# Minibinder mutants against a Thiocystis violacea GGDEF domain

The target is the GGDEF domain of the uncharacterized 76.5 kDa protein in the phbC 3' region of Thiocystis violacea: GVHGLVIIDVDGSQGILNALGLTATEKLLRELESLLSKTMTPEESATRMDDFRYGLLAKRETLSKLEALASTLCQQLSGLKPQDRDIKLEVSVSVGVGLFDPPADDAFAMVSRAEKAAAGAKSAGGNQAHVWSA

The starting design is an 80-residue minibinder: GREELAEEFSEPYKTFEELEEGYYLVREFAENSDDEEVKETFEIIERNFKVARKWYENGERSRLRAAIALTNQLLREMVA

Predicted structure:
């Protein structure tokens, strides 16, 4: 199989916080966590890396399936809406994948790759998924 | 699932302490094993635990959470 860290960065996080305030923002993030959990297999795990950043340790059969996972997550999580339907707020995420080969790589390489890919997705305008390539 | 996500959102130093406890238990298991696959898998776990420990010591909270998750996943796979 193919292993990787999938970093999910919420785009425009300050704007979300300004529009919703702390409590409503946390409710939105809990919905994000719920959707993320539904895409995971029992063998995968996820963590909140930062206030607006999540990491999914993915294990899939092929690189193509891992890329599809990243794209699917980007699409599904970018469909999140605030609980208050009167607030017009478009939520999107930037997704970066860092591949990890356990015999050759360590957590440093995995995280570095995922961070670079996520930063690339955000710099390209957000609301998209990038996979790190050498 | 959901319970695992809740636990992983706890304070990093508490999560690292739990990882460290698991690491030492698995180290003892691997040291007493004659199975080369077990010993090779433990070397991978140890390498990643050392990265997590370094990030813990340096206050790299975001990266630490990812390294804890990876090392925990490897620990679970070894004992499964």
């Amino acid at each position: 199989g193919v292993h990787g860290l999938v970093i999910i960065d919420v785009d425009g996080s300050q704007g979300i916080l300004n529009a919703l305030g702390l409590t409503a923002t946390e409710k939105l993030l809990r919905e994000l966590e719920s959707l993320l959990s539904k895409t995971m297999t029992p063998e995968e795990s996820a963590t909140r890396m930062d206030d607006f950043r999540y990491g999914l340790l993915a294990k899939r059969e092929t690189l193509s399936k891992l890329e599809a996972l990243a794209s699917t997550l980007c699409q599904q999580l970018s469909g999140l809406k605030p609980q208050d339907r009167d607030i017009k707020l478009e939520v999107s995420v930037s997704v970066g994948v860092g591949l990890f080969d356990p015999p050759a790589d360590d957590a440093f390489a995995m995280v570095s790759r995922a961070e670079k890919a996520a930063a690339g997705a955000k710099s390209a305008g957000g609301n998209q998924a990038h996979v790190w390539s050498a | 699932g959901r319970e695992e996500l809740a636990e992983e959102f706890s304070e990093p130093y508490k999560t690292f302490e739990e990882l460290e406890e698991g690491y030492y238990l698995v180290r003892e298991f691997a040291e007493n094993s004659d199975d080369e696959e077990v010993k090779e898998t433990f070397e991978i776990i140890e390498r990643n635990f050392k990265v997590a420990r370094k990030w813990y010591e340096n206050g790299e909270r975001s990266r630490l959470r990812a390294a804890i998750a990876l090392t925990n996943q490897l620990l679970r796979e070894m004992v499964a």

The target site spans a strand surface (His3, Leu5, Ser45 to Met49, Leu57), a loop from Phe100 to Asp106, and a helix bearing Ala107, Phe108, Met110, Val111 and Glu115. Its center is largely hydrophobic, with acidic side chains and backbone groups around it. Binder helix 3 meets the loop and the start of the target helix, while binder helix 4 crosses the center.

The structures and outcomes below come from a structural model, so they are plausible predictions that no experiment has checked. Each mutant is built on the current lead, initially the starting design, and compared with it.

## 1. R47Y+R63F

Binder Arg47 hydrogen-bonds to the target backbone at Pro103 and Asp105, and binder Arg63 forms a salt bridge with target Glu115. The predicted effect is strongly negative. No reliable binding pose emerges, possibly because aromatic rings cannot replace two positive charges beside acidic residues.

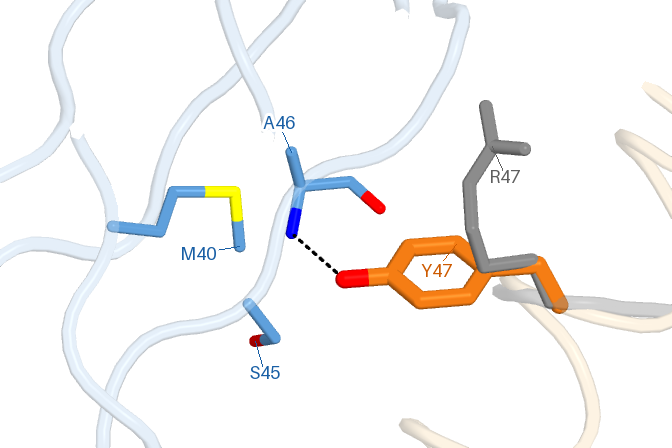
R47Y with the old binder overlaid on the new pose, showing the old side chain in gray, the new in orange, and target Met40, Ser45 and Ala46 in blue. Only one of the repeated predictions is pictured each time, with dashes for its possible hydrogen bonds; the discussion ignores those that don't recur across predictions.

## 2. Q73M

Binder Gln73, in helix 4, touches target Leu57 and hydrogen-bonds to the Glu43 backbone. The mutant outperforms the start in silico and becomes the current lead. Met73 gives up that bond and lies against target His3 and Leu57, suggesting that this strand surface rewards nonpolar packing more.

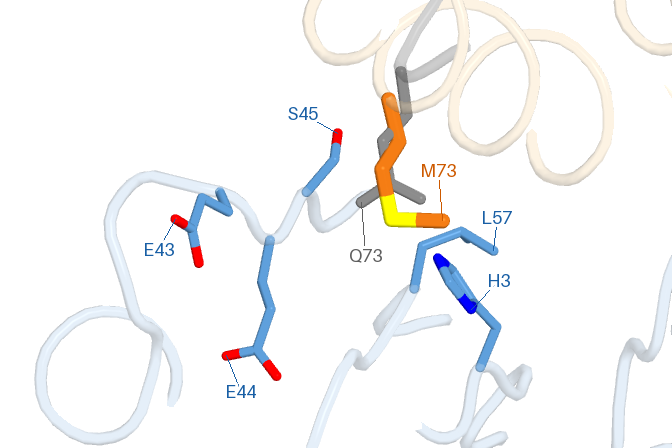
Q73M beside target His3, Glu43 and Leu57.

## 3. R63W+A69H+E77S

Along binder helix 4, Arg63 pairs with target Glu115, Ala69 touches Thr47 and Leu57, and Glu77 engages His3 and Lys59. This mutant is a much poorer predicted binder. It cannot be placed with confidence; removing two salt bridges while adding bulky rings may be responsible.

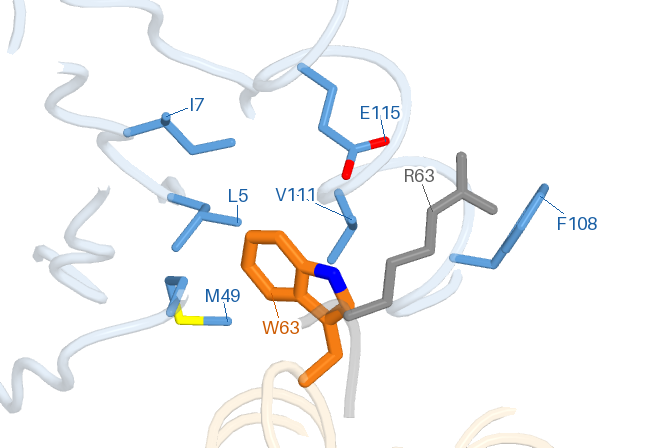
R63W among target Met49, Phe108, Val111 and Glu115.

## 4. R47K+R65K+M73K

Binder Arg47 forms a salt bridge with target Asp106, Arg65 bonds to the target's Met49 backbone, and Met73 covers His3 and Leu57. Predicted binding is essentially unchanged, and the current lead stays. Lys47 keeps a backbone bond to target Pro103 without the salt bridge, Lys65 still touches Met49, and Lys73 only grazes Glu43. The contacts do not explain why these losses cost so little.

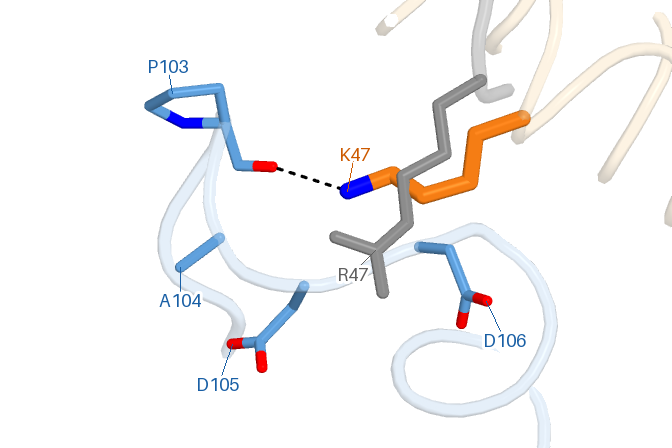
R47K beside target Pro103 to Asp106.

## 5. E46R+A66I+M73Q

Binder Glu46 has no lasting target contact, Ala66 touches target Met49, and Met73 rests on His3 and Leu57. The combination is predicted to impair binding. Arg46 stays unengaged, Ile66 also reaches target Leu5, Thr47 and Val111, and Gln73 contacts only His3. Undoing Q73M probably contributes, and isoleucine may crowd the interface.

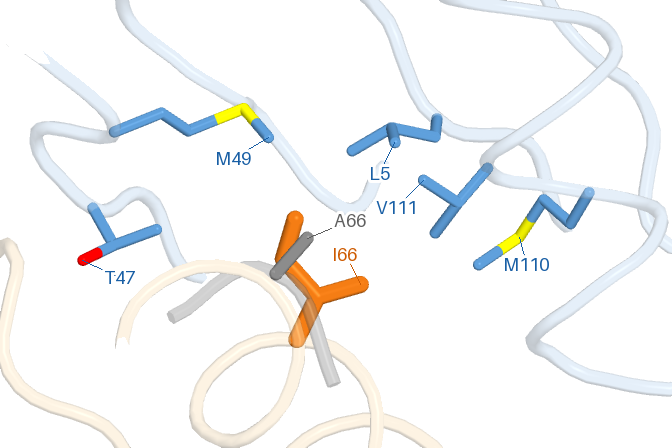
A66I among target Leu5, Thr47, Met49 and Val111.

## 6. R47S+R63I

Binder Arg47 holds target Pro103 and Asp106, while Arg63 meets target Val111 and Glu115. The mutant underperforms badly in silico. The pose shifts, with Ser47 detached from the loop and Ile63 against target Phe108. As in mutant 1, losing both positive charges is a likely cause, though their separate shares are unknown.

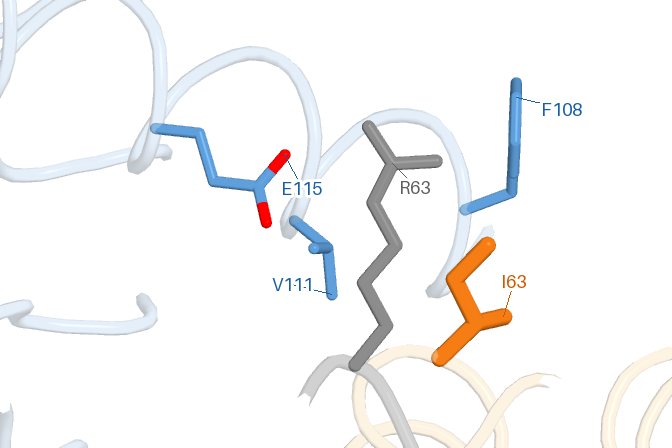
R63I near target Phe108, Val111 and Glu115.

## 7. S62F+L70Y

Binder Ser62 bonds to the target's Met49 backbone, and Leu70 sits among target Leu57, Phe100, Ala107 and Met110. The predicted effect is slightly negative. Phe62 touches target Ile7, Met49 and Arg53, while Tyr70 leaves Leu57 and bonds to the Asp105 backbone. Binder Arg47 loses its salt bridge, so the new contacts may come at the expense of better ones.

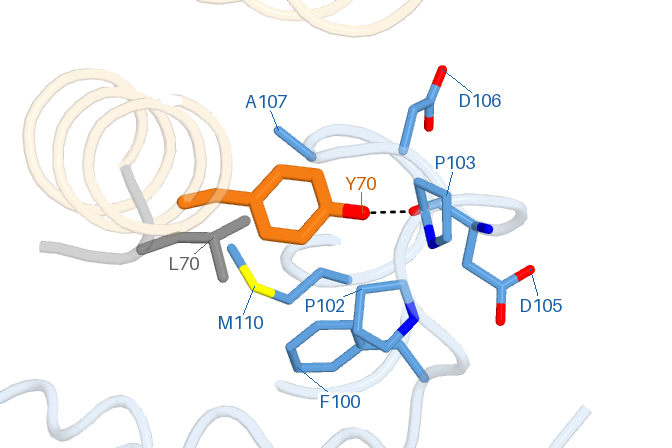
L70Y with target Phe100, Asp105, Asp106 and Met110.

## 8. R47K+R65K+A69M

Binder Arg47 and Arg65 bond to the target backbone at Pro103 and Met49 respectively, and Ala69 touches target Thr47 and Leu57. The set is predicted to improve binding and becomes the current lead. Lys47 retains its bond, Lys65 bonds to the target's Arg48 backbone, and Met69 spreads over Ser45, Ala46, Thr47 and Leu57. Both lysines also appear in the neutral mutant 4, which hints that fuller strand coverage helps, but A69M is never tested alone.

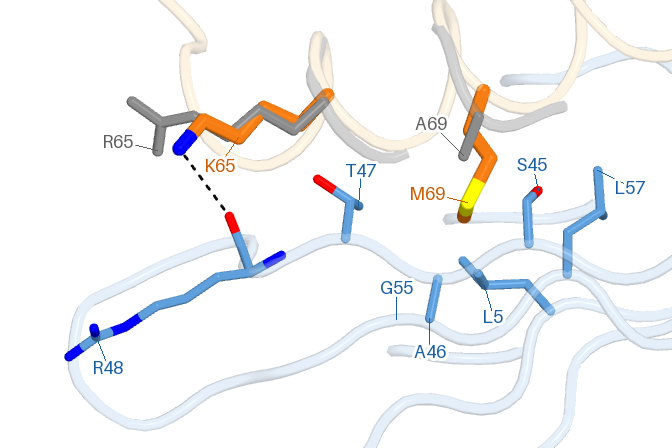
A69M and R65K beside target Ser45 to Arg48 and Leu57.

## 9. V51W+S62W+K65T

Binder Val51 touches target Asp106 to Phe108, while Ser62 and Lys65 bond to the target backbone at Met49 and Arg48. The result is a poorer predicted binder. Trp51 adds a hydrogen bond to target Asp106 and Trp62 reaches Ile7, Val111 and Glu115, but Thr65 scarcely meets the strand. The added bulk apparently fails to repay the lost backbone bonds.

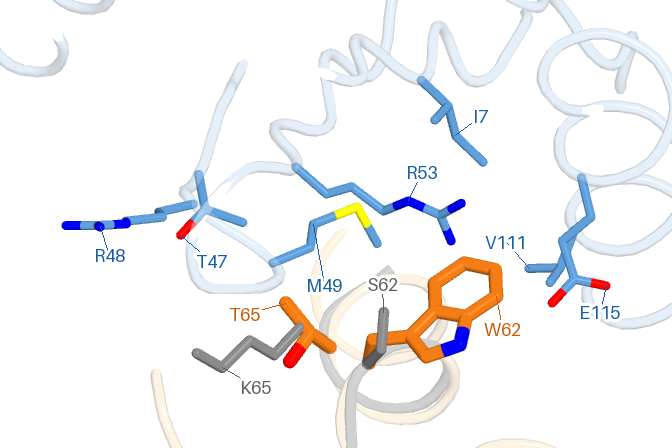
S62W and K65T near target Ile7, Arg48, Met49 and Glu115.

## 10. V26A+W55F

Val26, in binder helix 2, makes no persistent target contact; Trp55, in helix 3, covers target Ala107, Phe108 and Val111. The mutant narrowly outperforms the current lead in silico and replaces it. Phe55 touches only Phe108, and binder Ala66 gains target Leu5. These contacts offer no clear reason for the small gain.

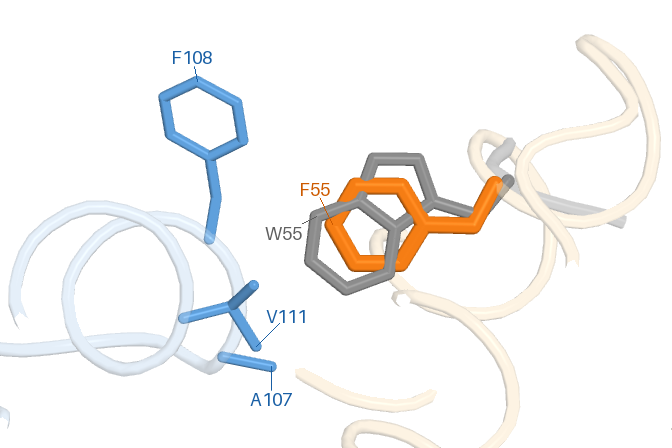
W55F beside target Ala107, Phe108 and Val111.

## 11. N48K+K65H+L70Y

Binder Asn48 and Lys65 bond to the target backbone at Ala107 and Arg48, and Leu70 occupies the hydrophobic center. These mutations are predicted to impair binding severely. Both bonds disappear, Lys48 takes over the target Pro103 bond from binder Lys47, and Tyr70 again reaches the loop. Since mutant 7 carries L70Y with only a slight loss, the other two mutations are likelier causes.

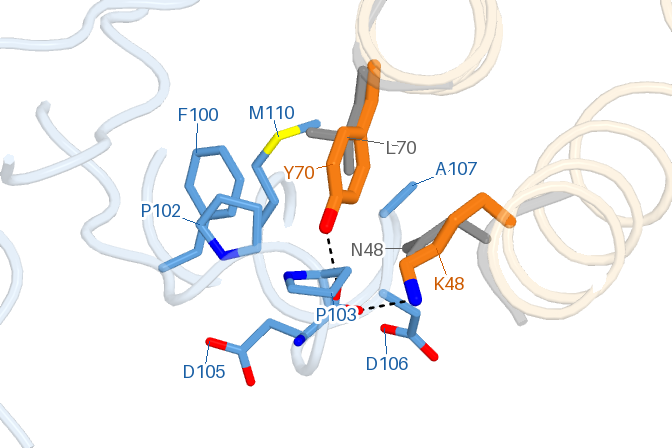
L70Y and N48K with target Phe100, Pro103, Asp106 and Ala107.

## 12. R63H+L70V

Binder Arg63 pairs with target Glu115, and Leu70 contacts target Leu57, Phe100, Ala107 and Met110. The mutant is a slightly poorer predicted binder. His63 offers a hydrogen bond in place of the salt bridge, and Val70 keeps leucine's partners. Weaker charge pairing or looser filling could explain the dip.

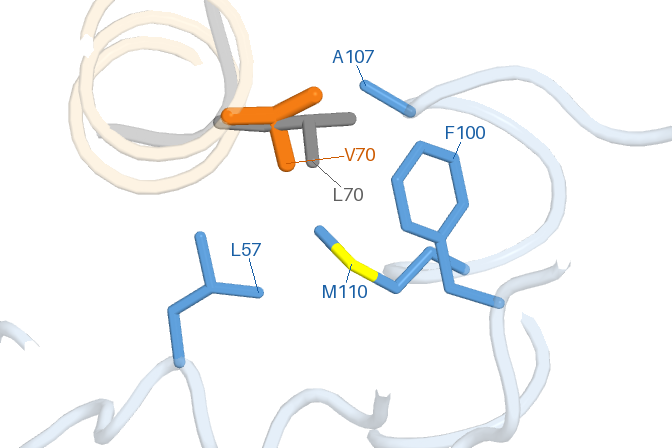
L70V among target Leu57, Phe100, Ala107 and Met110.

## 13. E36P+E37K+F55W

In binder helix 3, Glu36 and Glu37 have no stable target partners, while Phe55 touches target Phe108. The predicted effect is neutral, so the current lead stands. Pro36 and Lys37 remain unengaged, and Trp55 regains target Ala107 and Val111. Either aromatic ring seems adequate here.

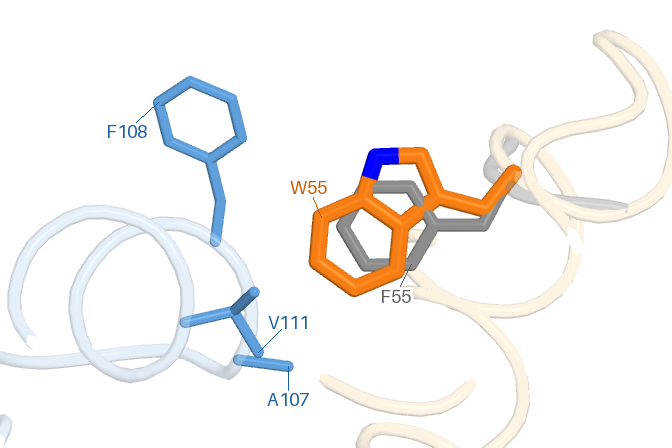
F55W beside target Ala107, Phe108 and Val111.

## 14. N48P+M69N+L70G

Binder Asn48 bonds to the target's Ala107 backbone, Met69 covers the strands, and Leu70 fills the center. In silico, the mutant underperforms by a wide margin and has no dependable pose. Proline and glycine may destabilize the binder's helices, and the set also removes a hydrogen-bonding amide and much nonpolar surface.

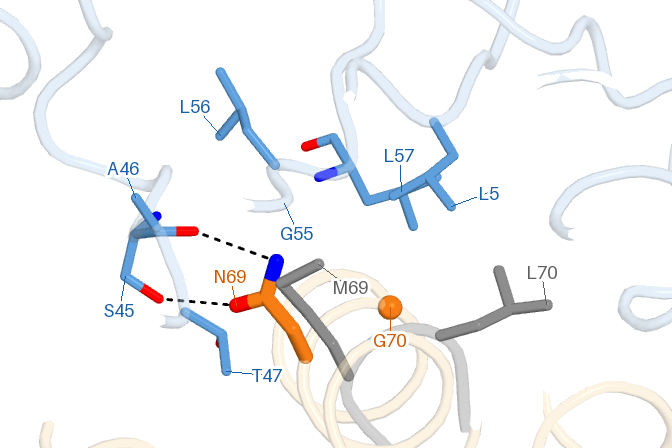
M69N and L70G near target Leu5, Ser45 to Thr47 and Leu57.

## 15. N48T+S62E+E77R

Binder Asn48 engages target Asp106 and Ala107, Ser62 touches target Met49, and Glu77 just brushes His3. The predicted effect is sharply negative. The placement is too uncertain to read contacts from, although threonine may be too short to reproduce asparagine's backbone bond.

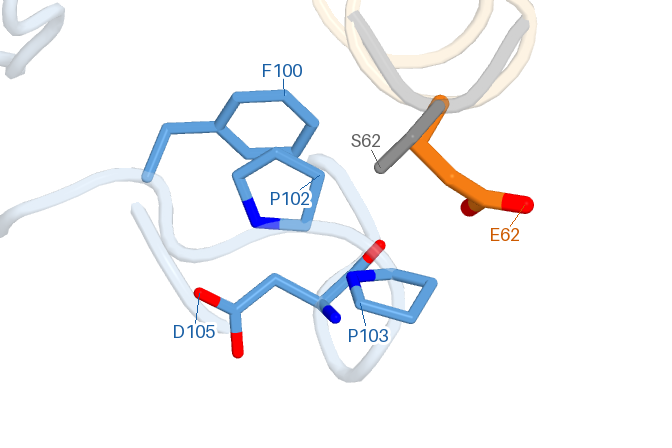
S62E with the old binder overlaid on the new pose, alongside target Phe100, Pro102, Pro103 and Asp105.

## 16. F55L+A67I+L70M

Binder Phe55 rests on target Phe108, Ala67 hardly reaches target Ala107, and Leu70 fills the center. This is a far poorer predicted binder. Leu55 keeps Phe108 and Ile67 presses on Ala107, but Met70 loses target Phe100 and Ala107, and binder Ile44 and Lys47 lose loop contacts despite a new Lys47 salt bridge to Asp105. Extra bulk at 67 may disturb how the helices sit.

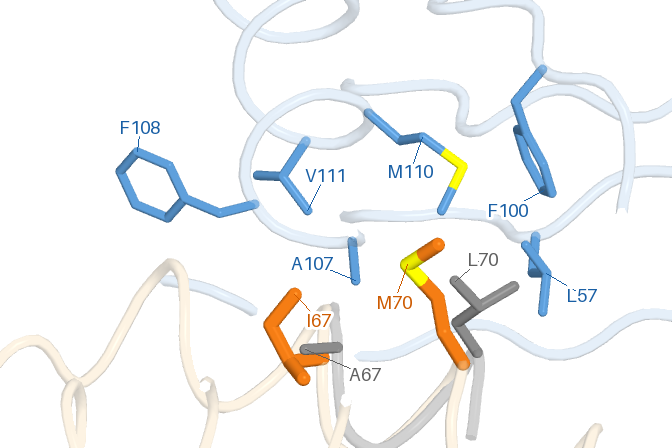
L70M and A67I among target Leu57, Phe100, Ala107 and Met110.

## The resulting design and what the target favors

The best design is mutant 10, a far better predicted binder than the start, with a confidently modelled interface. It carries V26A+R47K+W55F+R65K+A69M+Q73M: GREELAEEFSEPYKTFEELEEGYYLAREFAENSDDEEVKETFEIIEKNFKVARKFYENGERSRLKAAIMLTNMLLREMVA

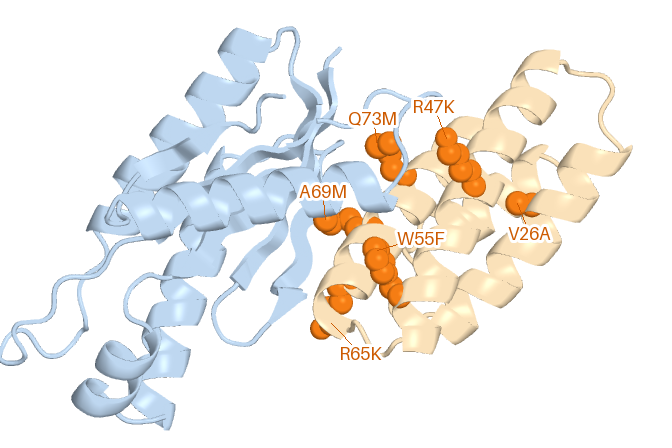
The whole final complex, with the target pale blue, the binder pale orange and side chains that differ from the start as orange spheres.

The predictions favor a nonpolar face on binder helix 4: methionines at 69 and 73 over the target strands around Leu57, and leucine at 70 against target Phe100, Ala107 and Met110. On binder helix 3, they favor valine at 51 and an aromatic residue at 55 beside target Phe108.

Around this center, they favor specific polar partners: lysine or arginine at binder 47 for the target's acidic loop, asparagine at 48 for its Ala107 backbone, arginine at 63 for Glu115, and a long basic side chain at 65 for the strand backbone.

The predictions argue against removing the charges at binder 47 and 63 together, replacing Asn48, enlarging Ser62, Ala66 or Ala67, or putting helix breakers in the interface. Only Q73M is tested alone, so the other preferences are inferred from combinations. Across those combinations, preserving backbone hydrogen bonds and charge pairs generally serves predicted binding better than adding bulky rings.